# Nanobody substitutions against a Bacillaceae XRE family regulator

The target is a DNA-binding XRE family transcriptional regulator from Bacillaceae, possibly just one domain of it.

Target sequence: MIKMELTNRELTRVLIAEQGKNLKEFAQHINISQTYLTQILNGNRHPSPTVANKIAKGLNQQIKDIFTIENFTNDNRLNKLQQGGVRIAERSN

Starting nanobody, numbered sequentially along the chain: QVQLQESGGGLVQAGGSLRLSCAVSGIIVSDYFMYWYRQAPGKQRELVAIILKNGRTHYADSAKGRFTISRDNTKNTVYLQMDNLKPEDTAVYYCNAQKGRLSYWGQGTQVTVSS

A model of the two together, with the target as the first chain:
Amino acid sequence: MIKMELTNRELTRVLIAEQGKNLKEFAQHINISQTYLTQILNGNRHPSPTVANKIAKGLNQQIKDIFTIENFTNDNRLNKLQQGGVRIAERSN
Amino acid sequence: QVQLQESGGGLVQAGGSLRLSCAVSGIIVSDYFMYWYRQAPGKQRELVAIILKNGRTHYADSAKGRFTISRDNTKNTVYLQMDNLKPEDTAVYYCNAQKGRLSYWGQGTQVTVSS
Repeated sequence: MIKMELTNRELTRVLIAEQGKNLKEFAQHINISQTYLTQILNGNRHPSPTVANKIAKGLNQQIKDIFTIENFTNDNRLNKLQQGGVRIAERSN
Repeated sequence: QVQLQESGGGLVQAGGSLRLSCAVSGIIVSDYFMYWYRQAPGKQRELVAIILKNGRTHYADSAKGRFTISRDNTKNTVYLQMDNLKPEDTAVYYCNAQKGRLSYWGQGTQVTVSS
């Protein structure tokens, strides 16, 4: 199942505040539970593409600008095996 | 090629000021969320300031009232004005551009604040 990960949770909290909304109001605006939104903002849950799109549209952002696909390999060091040889600087996927 | 190049660091006495610059090529800074981060020896890298694509700014509590992030779109450059510097501001300062999975870092510039 494809899950989306916020690329910067603090940025996302700033963007919500720029809408003039607290977390409850924003969650209501995009029709998801406040608990679910809080879990996403804390990094405890990663939403589906559908929910990620609701969040991005509510922030007037493109989904690709604030989300990425959750790490399928969570840690790309196995692909490197020799951790000093190839660096995957600041990328997901 | 995307390059972020920080400059303007150095040694300054407490109470002094420095202006950091981040000259960017290969991307347009106004299309990205632009950040200043800093990292002191033995500490985790921490956020200092954000300038959003629409130009609005956000600051970490340690920077509020003393630091100002700004952007000059004609020079494709982001700045950090640091006033009333304190010894605890001593760190390597990094410029960062993010958009989704894309994240580009500069090499960092050293700021040392002596008491």

All structures and binding outcomes here were computed rather than measured, reflecting how a structure prediction model judged each interface.

## 1. S103N

S103N changed a serine in the nanobody's CDR3 that only grazed the target's Glu90. The result was a predicted gain, and this variant became the best design so far.

The binder shifted, but Asn103 made the same faint contact with Glu90, so the contacts did not explain the improvement.

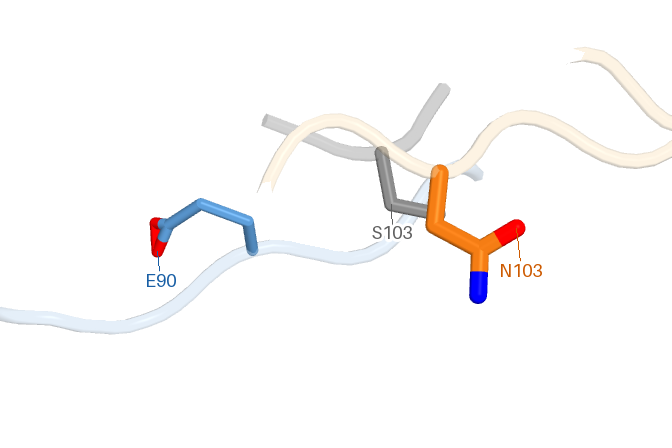
S103N beside the target's Glu90, with the old side chain in gray, the new one in orange and target residues in blue. Only one of the repeated predictions is pictured each time, with dashes for its possible hydrogen bonds; the text goes by what most predictions agree on, which may be fewer bonds.

## 2. Y35D, L52S and L102S

In CDR1, Y35D replaced a tyrosine that hydrogen-bonded to and rested against the target's Asn8. L52S shortened a CDR2 leucine lying on the target's Val14, Leu15 and Glu18, while L102S changed a CDR3 residue with no lasting contact. Together they brought a large predicted loss.

No reliable binding arrangement emerged. Small polar side chains at binder positions 35 and 52 probably covered the target poorly, though no single substitution could be blamed.

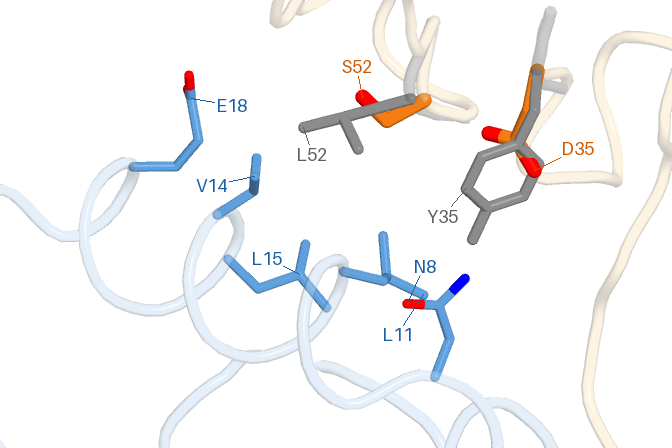
Overlay of L52S and Y35D near the target's Asn8, Leu11, Val14, Leu15 and Glu18.

## 3. Y35T, L102I and Y104R

Y35T removed the ring that met the target's Asn8, and L102I and Y104R altered CDR3 residues that had no consistent partner. This combination was a predicted loss.

None of the new side chains held on to the target. The binder moved, bringing its Gln98 against Asn8 and taking its Leu52 off Val14. Threonine was probably too short to stand in for tyrosine, although the other substitutions may have contributed.

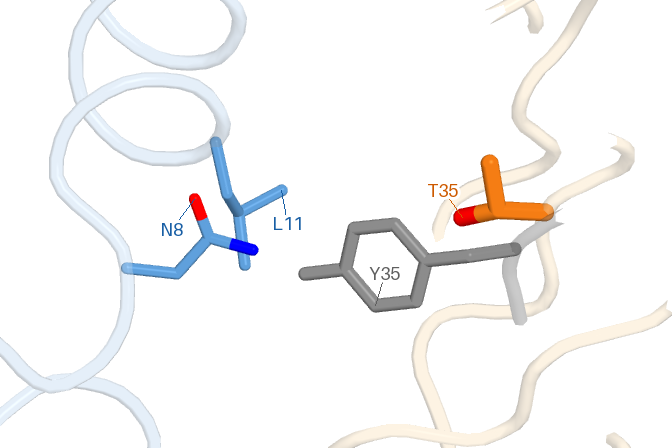
Y35T near the target's Asn8 and Leu11.

## 4. G100D

The binder's Gly100, in CDR3, formed a backbone-to-backbone hydrogen bond with the target's Asp65. On its own, G100D caused a large predicted loss.

The model could no longer place the binder with confidence. Glycine lets a backbone approach closely and adopt angles that other residues resist. Aspartate likely interfered with that fit, while also bringing a negative charge toward Asp65.

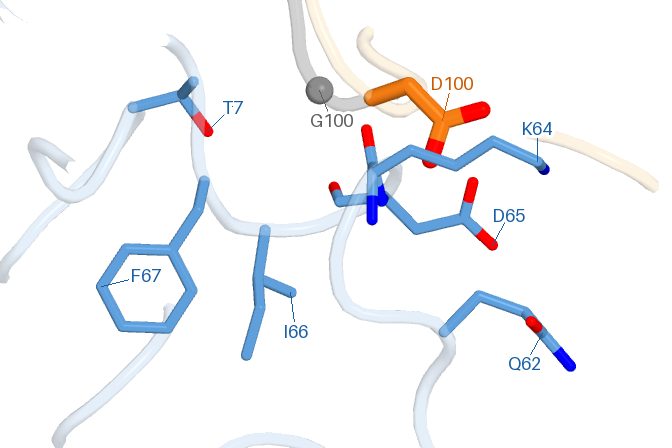
Overlay of G100D among the target's Thr7, Lys64, Asp65 and Ile66.

## 5. Y104H

Y104H exchanged one aromatic ring for another at a CDR3 position without a stable target contact. Predicted binding was essentially unchanged, and the tyrosine was kept.

Although the binder shifted, His104 found no regular partner either. A side chain that stays clear of the target presumably has little to gain or lose from such a swap.

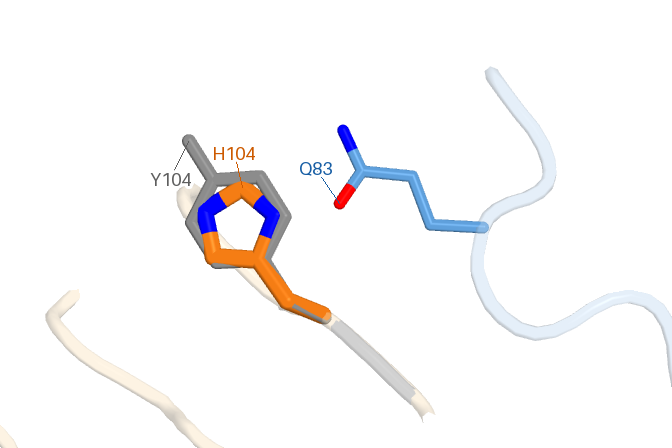
Overlay of Y104H near the target's Gln83.

## 6. F33M and Y104F

F33M replaced the CDR1 phenylalanine that sat on the target's Leu11, Leu15 and Ile66. Y104F removed the hydroxyl from the disengaged CDR3 tyrosine. A large predicted loss followed.

The complex had no dependable structure. Since position 104 had tolerated histidine, F33M was the likelier cause. Methionine is hydrophobic, but its flexible chain may not fill the space as a rigid, flat ring does.

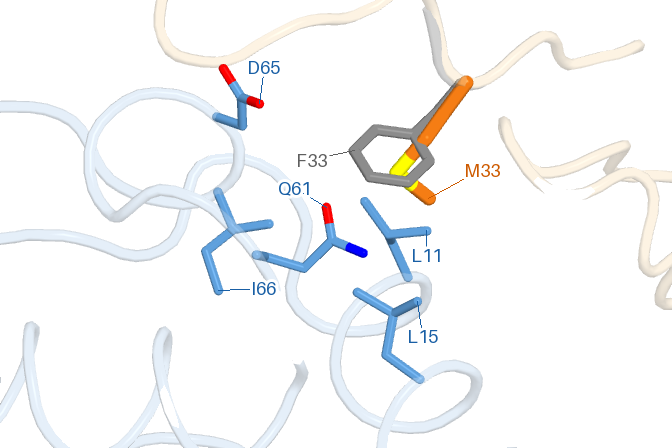
Overlay of F33M by the target's Leu11, Leu15 and Ile66.

## 7. K53S

The binder's Lys53 reached from CDR2 to form a hydrogen bond with the target's Gln61 and a salt bridge with Asp65. Shortening it through K53S produced a large predicted loss.

Ser53 made no lasting contact, the binder moved, and its Phe33 slipped off the target's Leu15. Lysine's reach and positive charge apparently helped to hold the neighboring hydrophobic contact in place too.

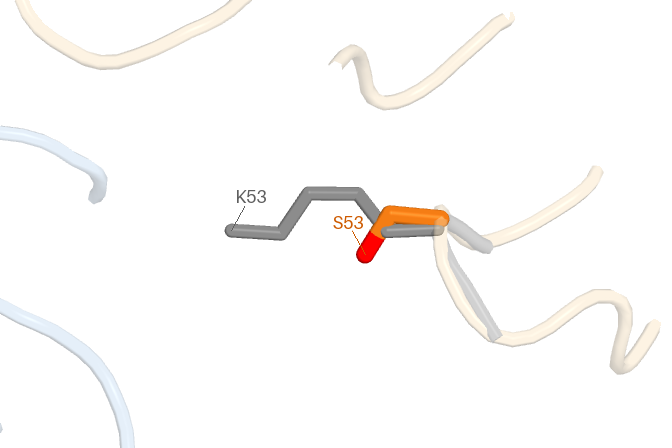
Overlay of K53S, with no target residue near enough to be drawn.

## 8. K53W and R101L

K53W put a bulky ring in place of the lysine bonded to the target's Gln61 and Asp65. R101L changed a CDR3 arginine that brushed the target's Thr7, Lys64 and Thr68. The pair led to a large predicted loss.

No trustworthy placement was found. Tryptophan cannot form a salt bridge, so the result fit the idea that binder position 53 needs its charge, though R101L may have shared responsibility.

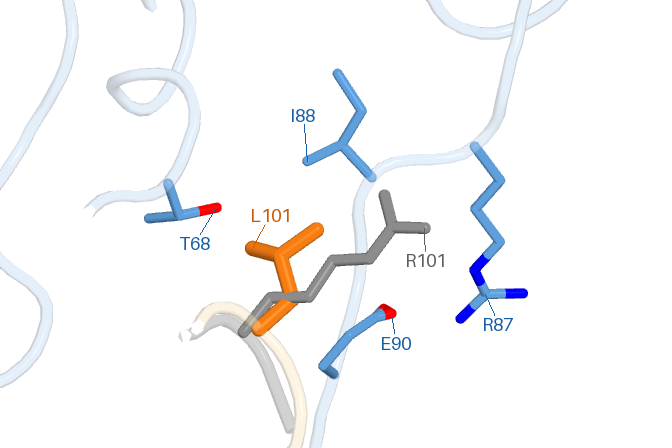
Overlay of R101L near the target's Thr68, Arg87, Ile88 and Glu90.

## 9. F33S

F33S stripped away the binder's ring over the target's Leu11, Leu15 and Ile66. The predicted loss was large.

The binder had no well-defined position afterward, and this time Phe33 was the only residue changed. A small polar serine would leave that hydrophobic patch largely uncovered.

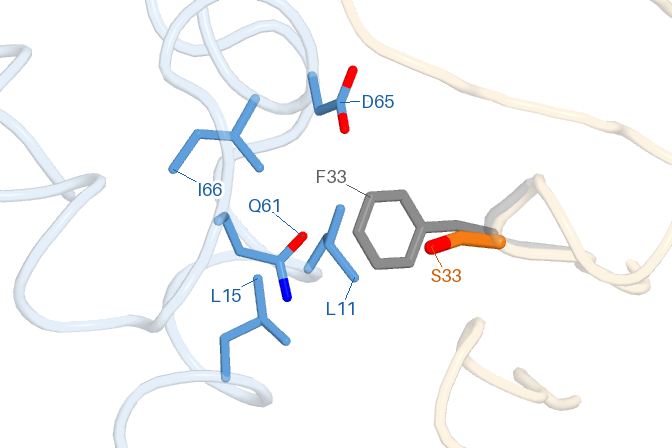
Overlay of F33S facing the target's Leu11, Leu15 and Ile66.

## 10. F33E, I50M and Y104P

F33E placed an acid where the ring met the target's Leu11, Leu15 and Ile66. I50M changed a CDR2 residue lightly touching the target's Val14, and Y104P put proline at a CDR3 position with no steady partner. The variant showed a large predicted loss.

The model did not settle on a complex. Burying a negative charge against hydrophobic residues, close to the target's Asp65, could have been enough, but the substitutions were not tested separately.

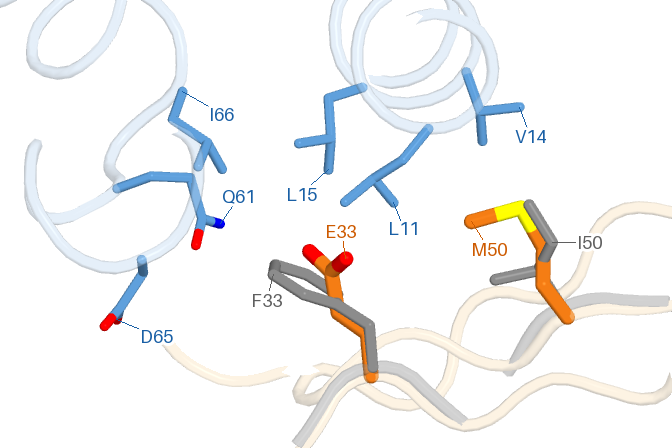
Overlay of F33E and I50M near the target's Leu11, Val14, Leu15 and Ile66.

## 11. Q98L, K99R and R101A

These substitutions all fell in CDR3, where Gln98 hydrogen-bonded to the target's Asn8, Lys99 leaned on Asp65, and Arg101 skimmed Thr7, Lys64 and Thr68. Making Q98L, K99R and R101A together gave a predicted loss.

In the shifted complex, Leu98 lay against Asn8 without a hydrogen bond, and Ala101 met the target's Phe72. Arg99 added a salt bridge to Asp65 but came close to the target's similarly charged Lys64. The missing hydrogen bond and that repulsion may have outweighed the new contacts.

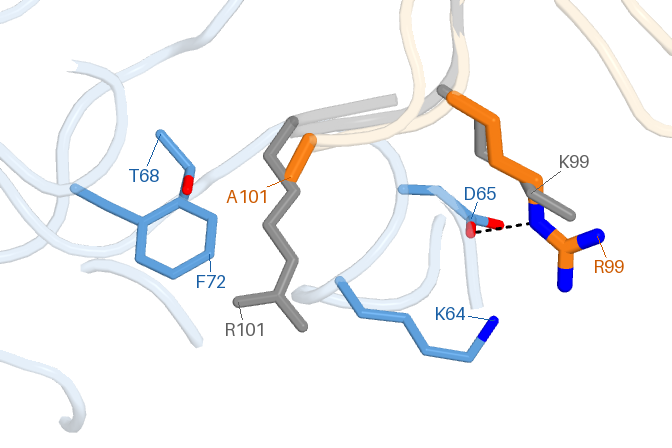
Overlay of R101A and K99R near the target's Lys64, Asp65, Thr68 and Phe72.

## 12. R56N and R101A

R56N replaced a CDR2 arginine that lay along the target's Glu18 and formed a salt bridge with it. R101A trimmed the arginine loosely touching Thr7, Lys64 and Thr68. With a predicted gain, this became the best design so far, carrying both substitutions forward alongside S103N.

The binder repositioned, and Asn56 stayed against Glu18, now through a hydrogen bond. Ala101 made only glancing contacts with the target's Thr7, Lys64, Thr68 and Arg77. Removing a positive charge near Lys64 may have helped, as might a more compact partner for Glu18, but neither substitution was isolated.

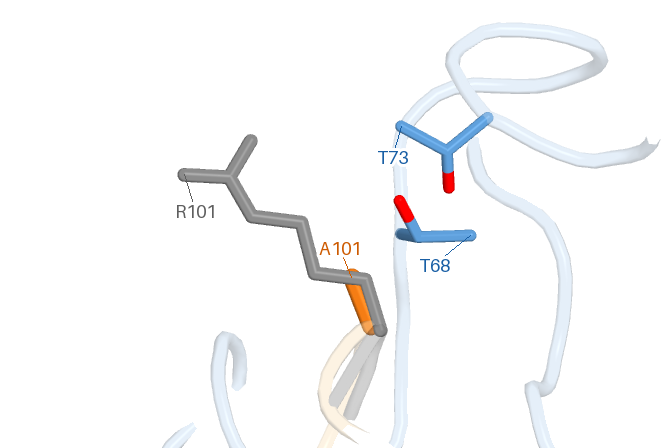
Overlay of R101A near the target's Thr68 and Thr73.

## 13. Q98L

Q98L was next made alone, replacing the CDR3 glutamine that hydrogen-bonded to the target's Asn8. It came out as a large predicted loss.

Leu98 rested on Asn8, and the binder's Lys99 now sat near the target's Lys64. With the binder's Tyr35 still present, leucine's nonpolar contact apparently could not make up for the lost hydrogen bond and the closeness of like charges.

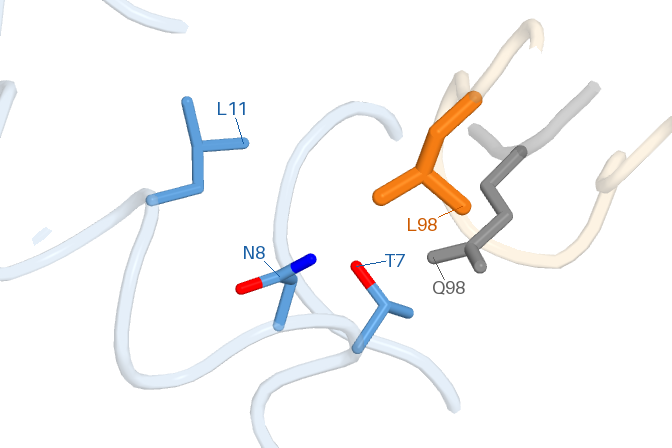
Q98L beside the target's Thr7, Asn8 and Leu11.

## 14. Y35L, Q98L and K99R

Y35L and Q98L replaced binder residues that both hydrogen-bonded to the target's Asn8, and K99R changed the lysine resting on Asp65. The outcome was a predicted gain, and the best design so far took on all three.

The binder shifted, leaving Leu35 just in reach of Asn8 and Leu98 against it. Arg99 lay on Asp65 and formed a salt bridge, despite the nearby Lys64.

Q98L and K99R had been part of a predicted loss in variant 11, which still had Tyr35 and Arg56. Perhaps the smaller Leu35 let Leu98 and Arg99 settle better. The benefit belonged to the combination in this background, and could not be assigned to one member.

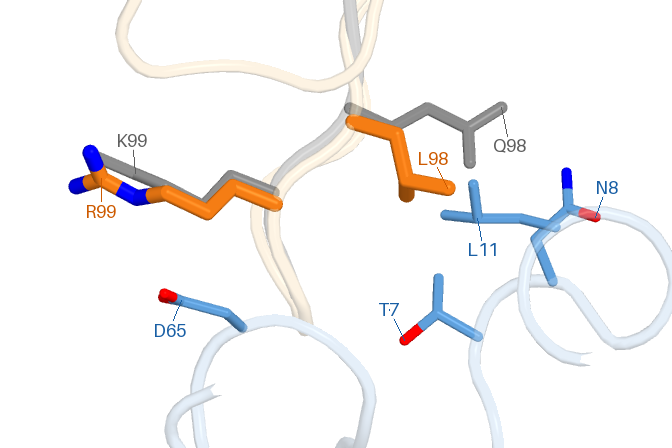
K99R and Q98L with the target's Thr7, Asn8, Leu11 and Asp65.

## 15. L35F, I50H and G100Y

L35F enlarged the leucine at the edge of the target's Asn8, and I50H replaced an isoleucine now resting on Leu11 and Val14. G100Y changed the glycine whose backbone hydrogen-bonded to Thr7 and Asp65. The set incurred a large predicted loss.

No credible complex was obtained. Adding rings at all these positions may have crowded the interface, and histidine is also a more polar partner for Leu11 and Val14.

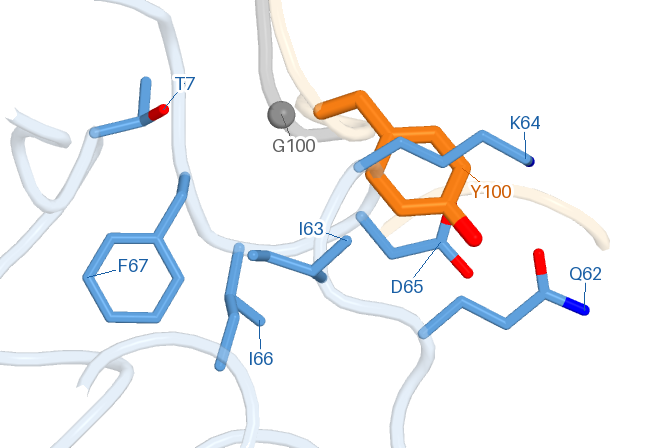
Overlay of G100Y among the target's Thr7, Lys64, Asp65 and Ile66.

## 16. N56Y and G100L

N56Y replaced the asparagine hydrogen-bonded to the target's Glu18, while G100L added a side chain to the glycine held by Thr7 and Asp65. This amounted to a large predicted loss.

Tyr56 touched Glu18 without hydrogen bonding. Leu100 lay on the target's Lys64 and retained a backbone hydrogen bond to Asp65, but lost Thr7. As the binder moved, its Ala101 bonded backbone to backbone with Lys64, and its Arg99 drew away from that lysine.

However, the binder's Phe33 left Ile66 and its Lys53 lost Gln61. Making room for leucine may have displaced these anchors, though N56Y could also have played a part.

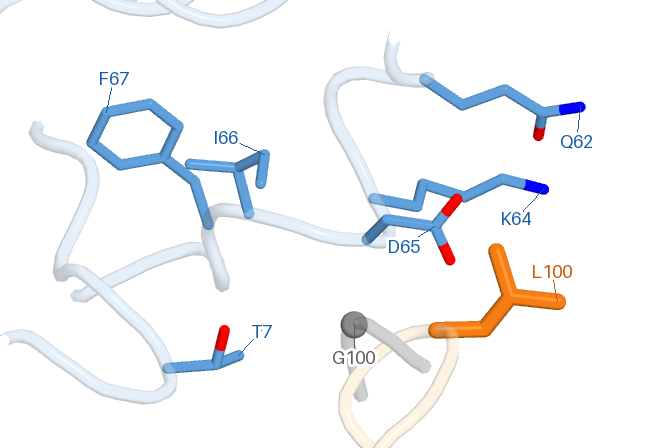
G100L among the target's Thr7, Lys64, Asp65 and Ile66.

## 17. F33L

F33L offered a smaller hydrophobic side chain in place of the ring on the target's Leu11, Leu15 and Ile66. It registered a large predicted loss.

The binder's placement became uncertain. Because this substitution stood alone, it suggested that hydrophobicity was not enough and that phenylalanine's size and shape mattered.

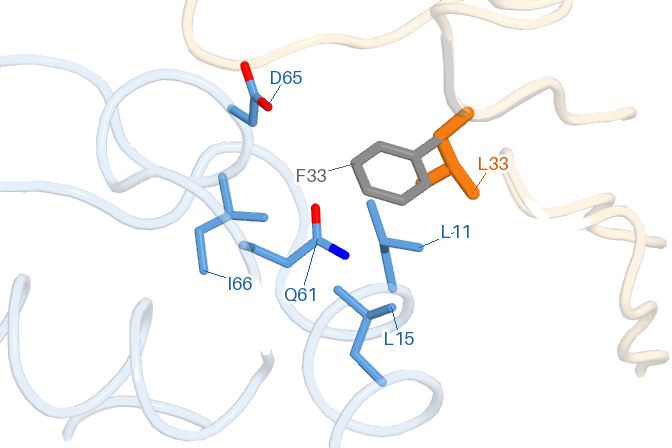
Overlay of F33L next to the target's Leu11, Leu15 and Ile66.

## 18. F33Y, L52P and G100T

F33Y added a hydroxyl to the ring on the target's Leu11, Leu15 and Ile66. L52P replaced the leucine against Leu15 and Glu18, and G100T changed the glycine bonded to Thr7 and Asp65. The model returned a large predicted loss.

It found no convincing bound arrangement. The hydroxyl might have been buried, proline might have distorted CDR2, or threonine might have crowded CDR3. The effect of tyrosine alone remained unknown.

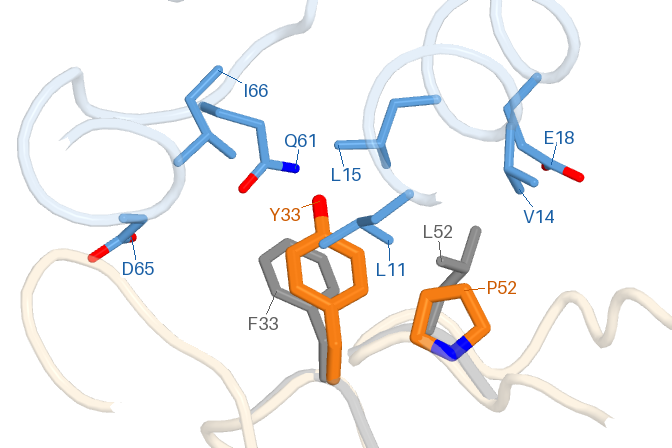
Overlay of F33Y and L52P near the target's Leu11, Val14, Leu15, Glu18 and Ile66.

## The final design

The best design overall was variant 14, carrying Y35L, R56N, Q98L, K99R, R101A and S103N. It showed a large predicted gain over the starting nanobody, with a confidently modelled interface.

Final sequence: QVQLQESGGGLVQAGGSLRLSCAVSGIIVSDYFMLWYRQAPGKQRELVAIILKNGNTHYADSAKGRFTISRDNTKNTVYLQMDNLKPEDTAVYYCNALRGALNYWGQGTQVTVSS

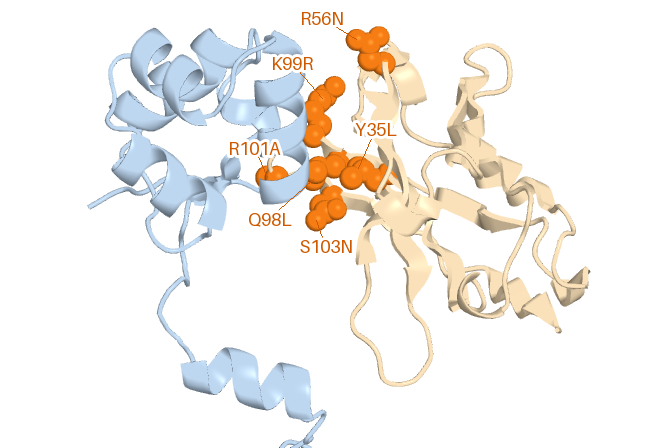
The final complex, with the target in pale blue, the binder in pale orange and the substituted side chains as orange spheres.

## What this target wants from a binder

The predictions favor hydrophobic cover for the target's helical Leu11, Val14, Leu15 and Ile66, supplied by the binder's Phe33, Ile50 and Leu52. Phenylalanine at position 33 looked especially important, since serine and leucine each caused a large predicted loss alone.

Around the target's Asp65, they favor a long positive side chain, Lys53, which also reached Gln61, and a glycine at position 100 whose backbone could meet Thr7 and Asp65. Arg99 added a salt bridge there in the final combination.

The edges appeared more adaptable. The binder's Asn56 and His58 hydrogen-bonded to the target's Glu18, while framework residues Leu47 and Tyr37 touched Glu10 and hydrogen-bonded to Asn8, respectively. Leu98 against Asn8 was favored only in the design that also had Leu35 and Arg99.

The predictions argue against replacing the binder's Phe33, removing the charge of Lys53, adding a side chain to Gly100, or introducing Leu98 on its own.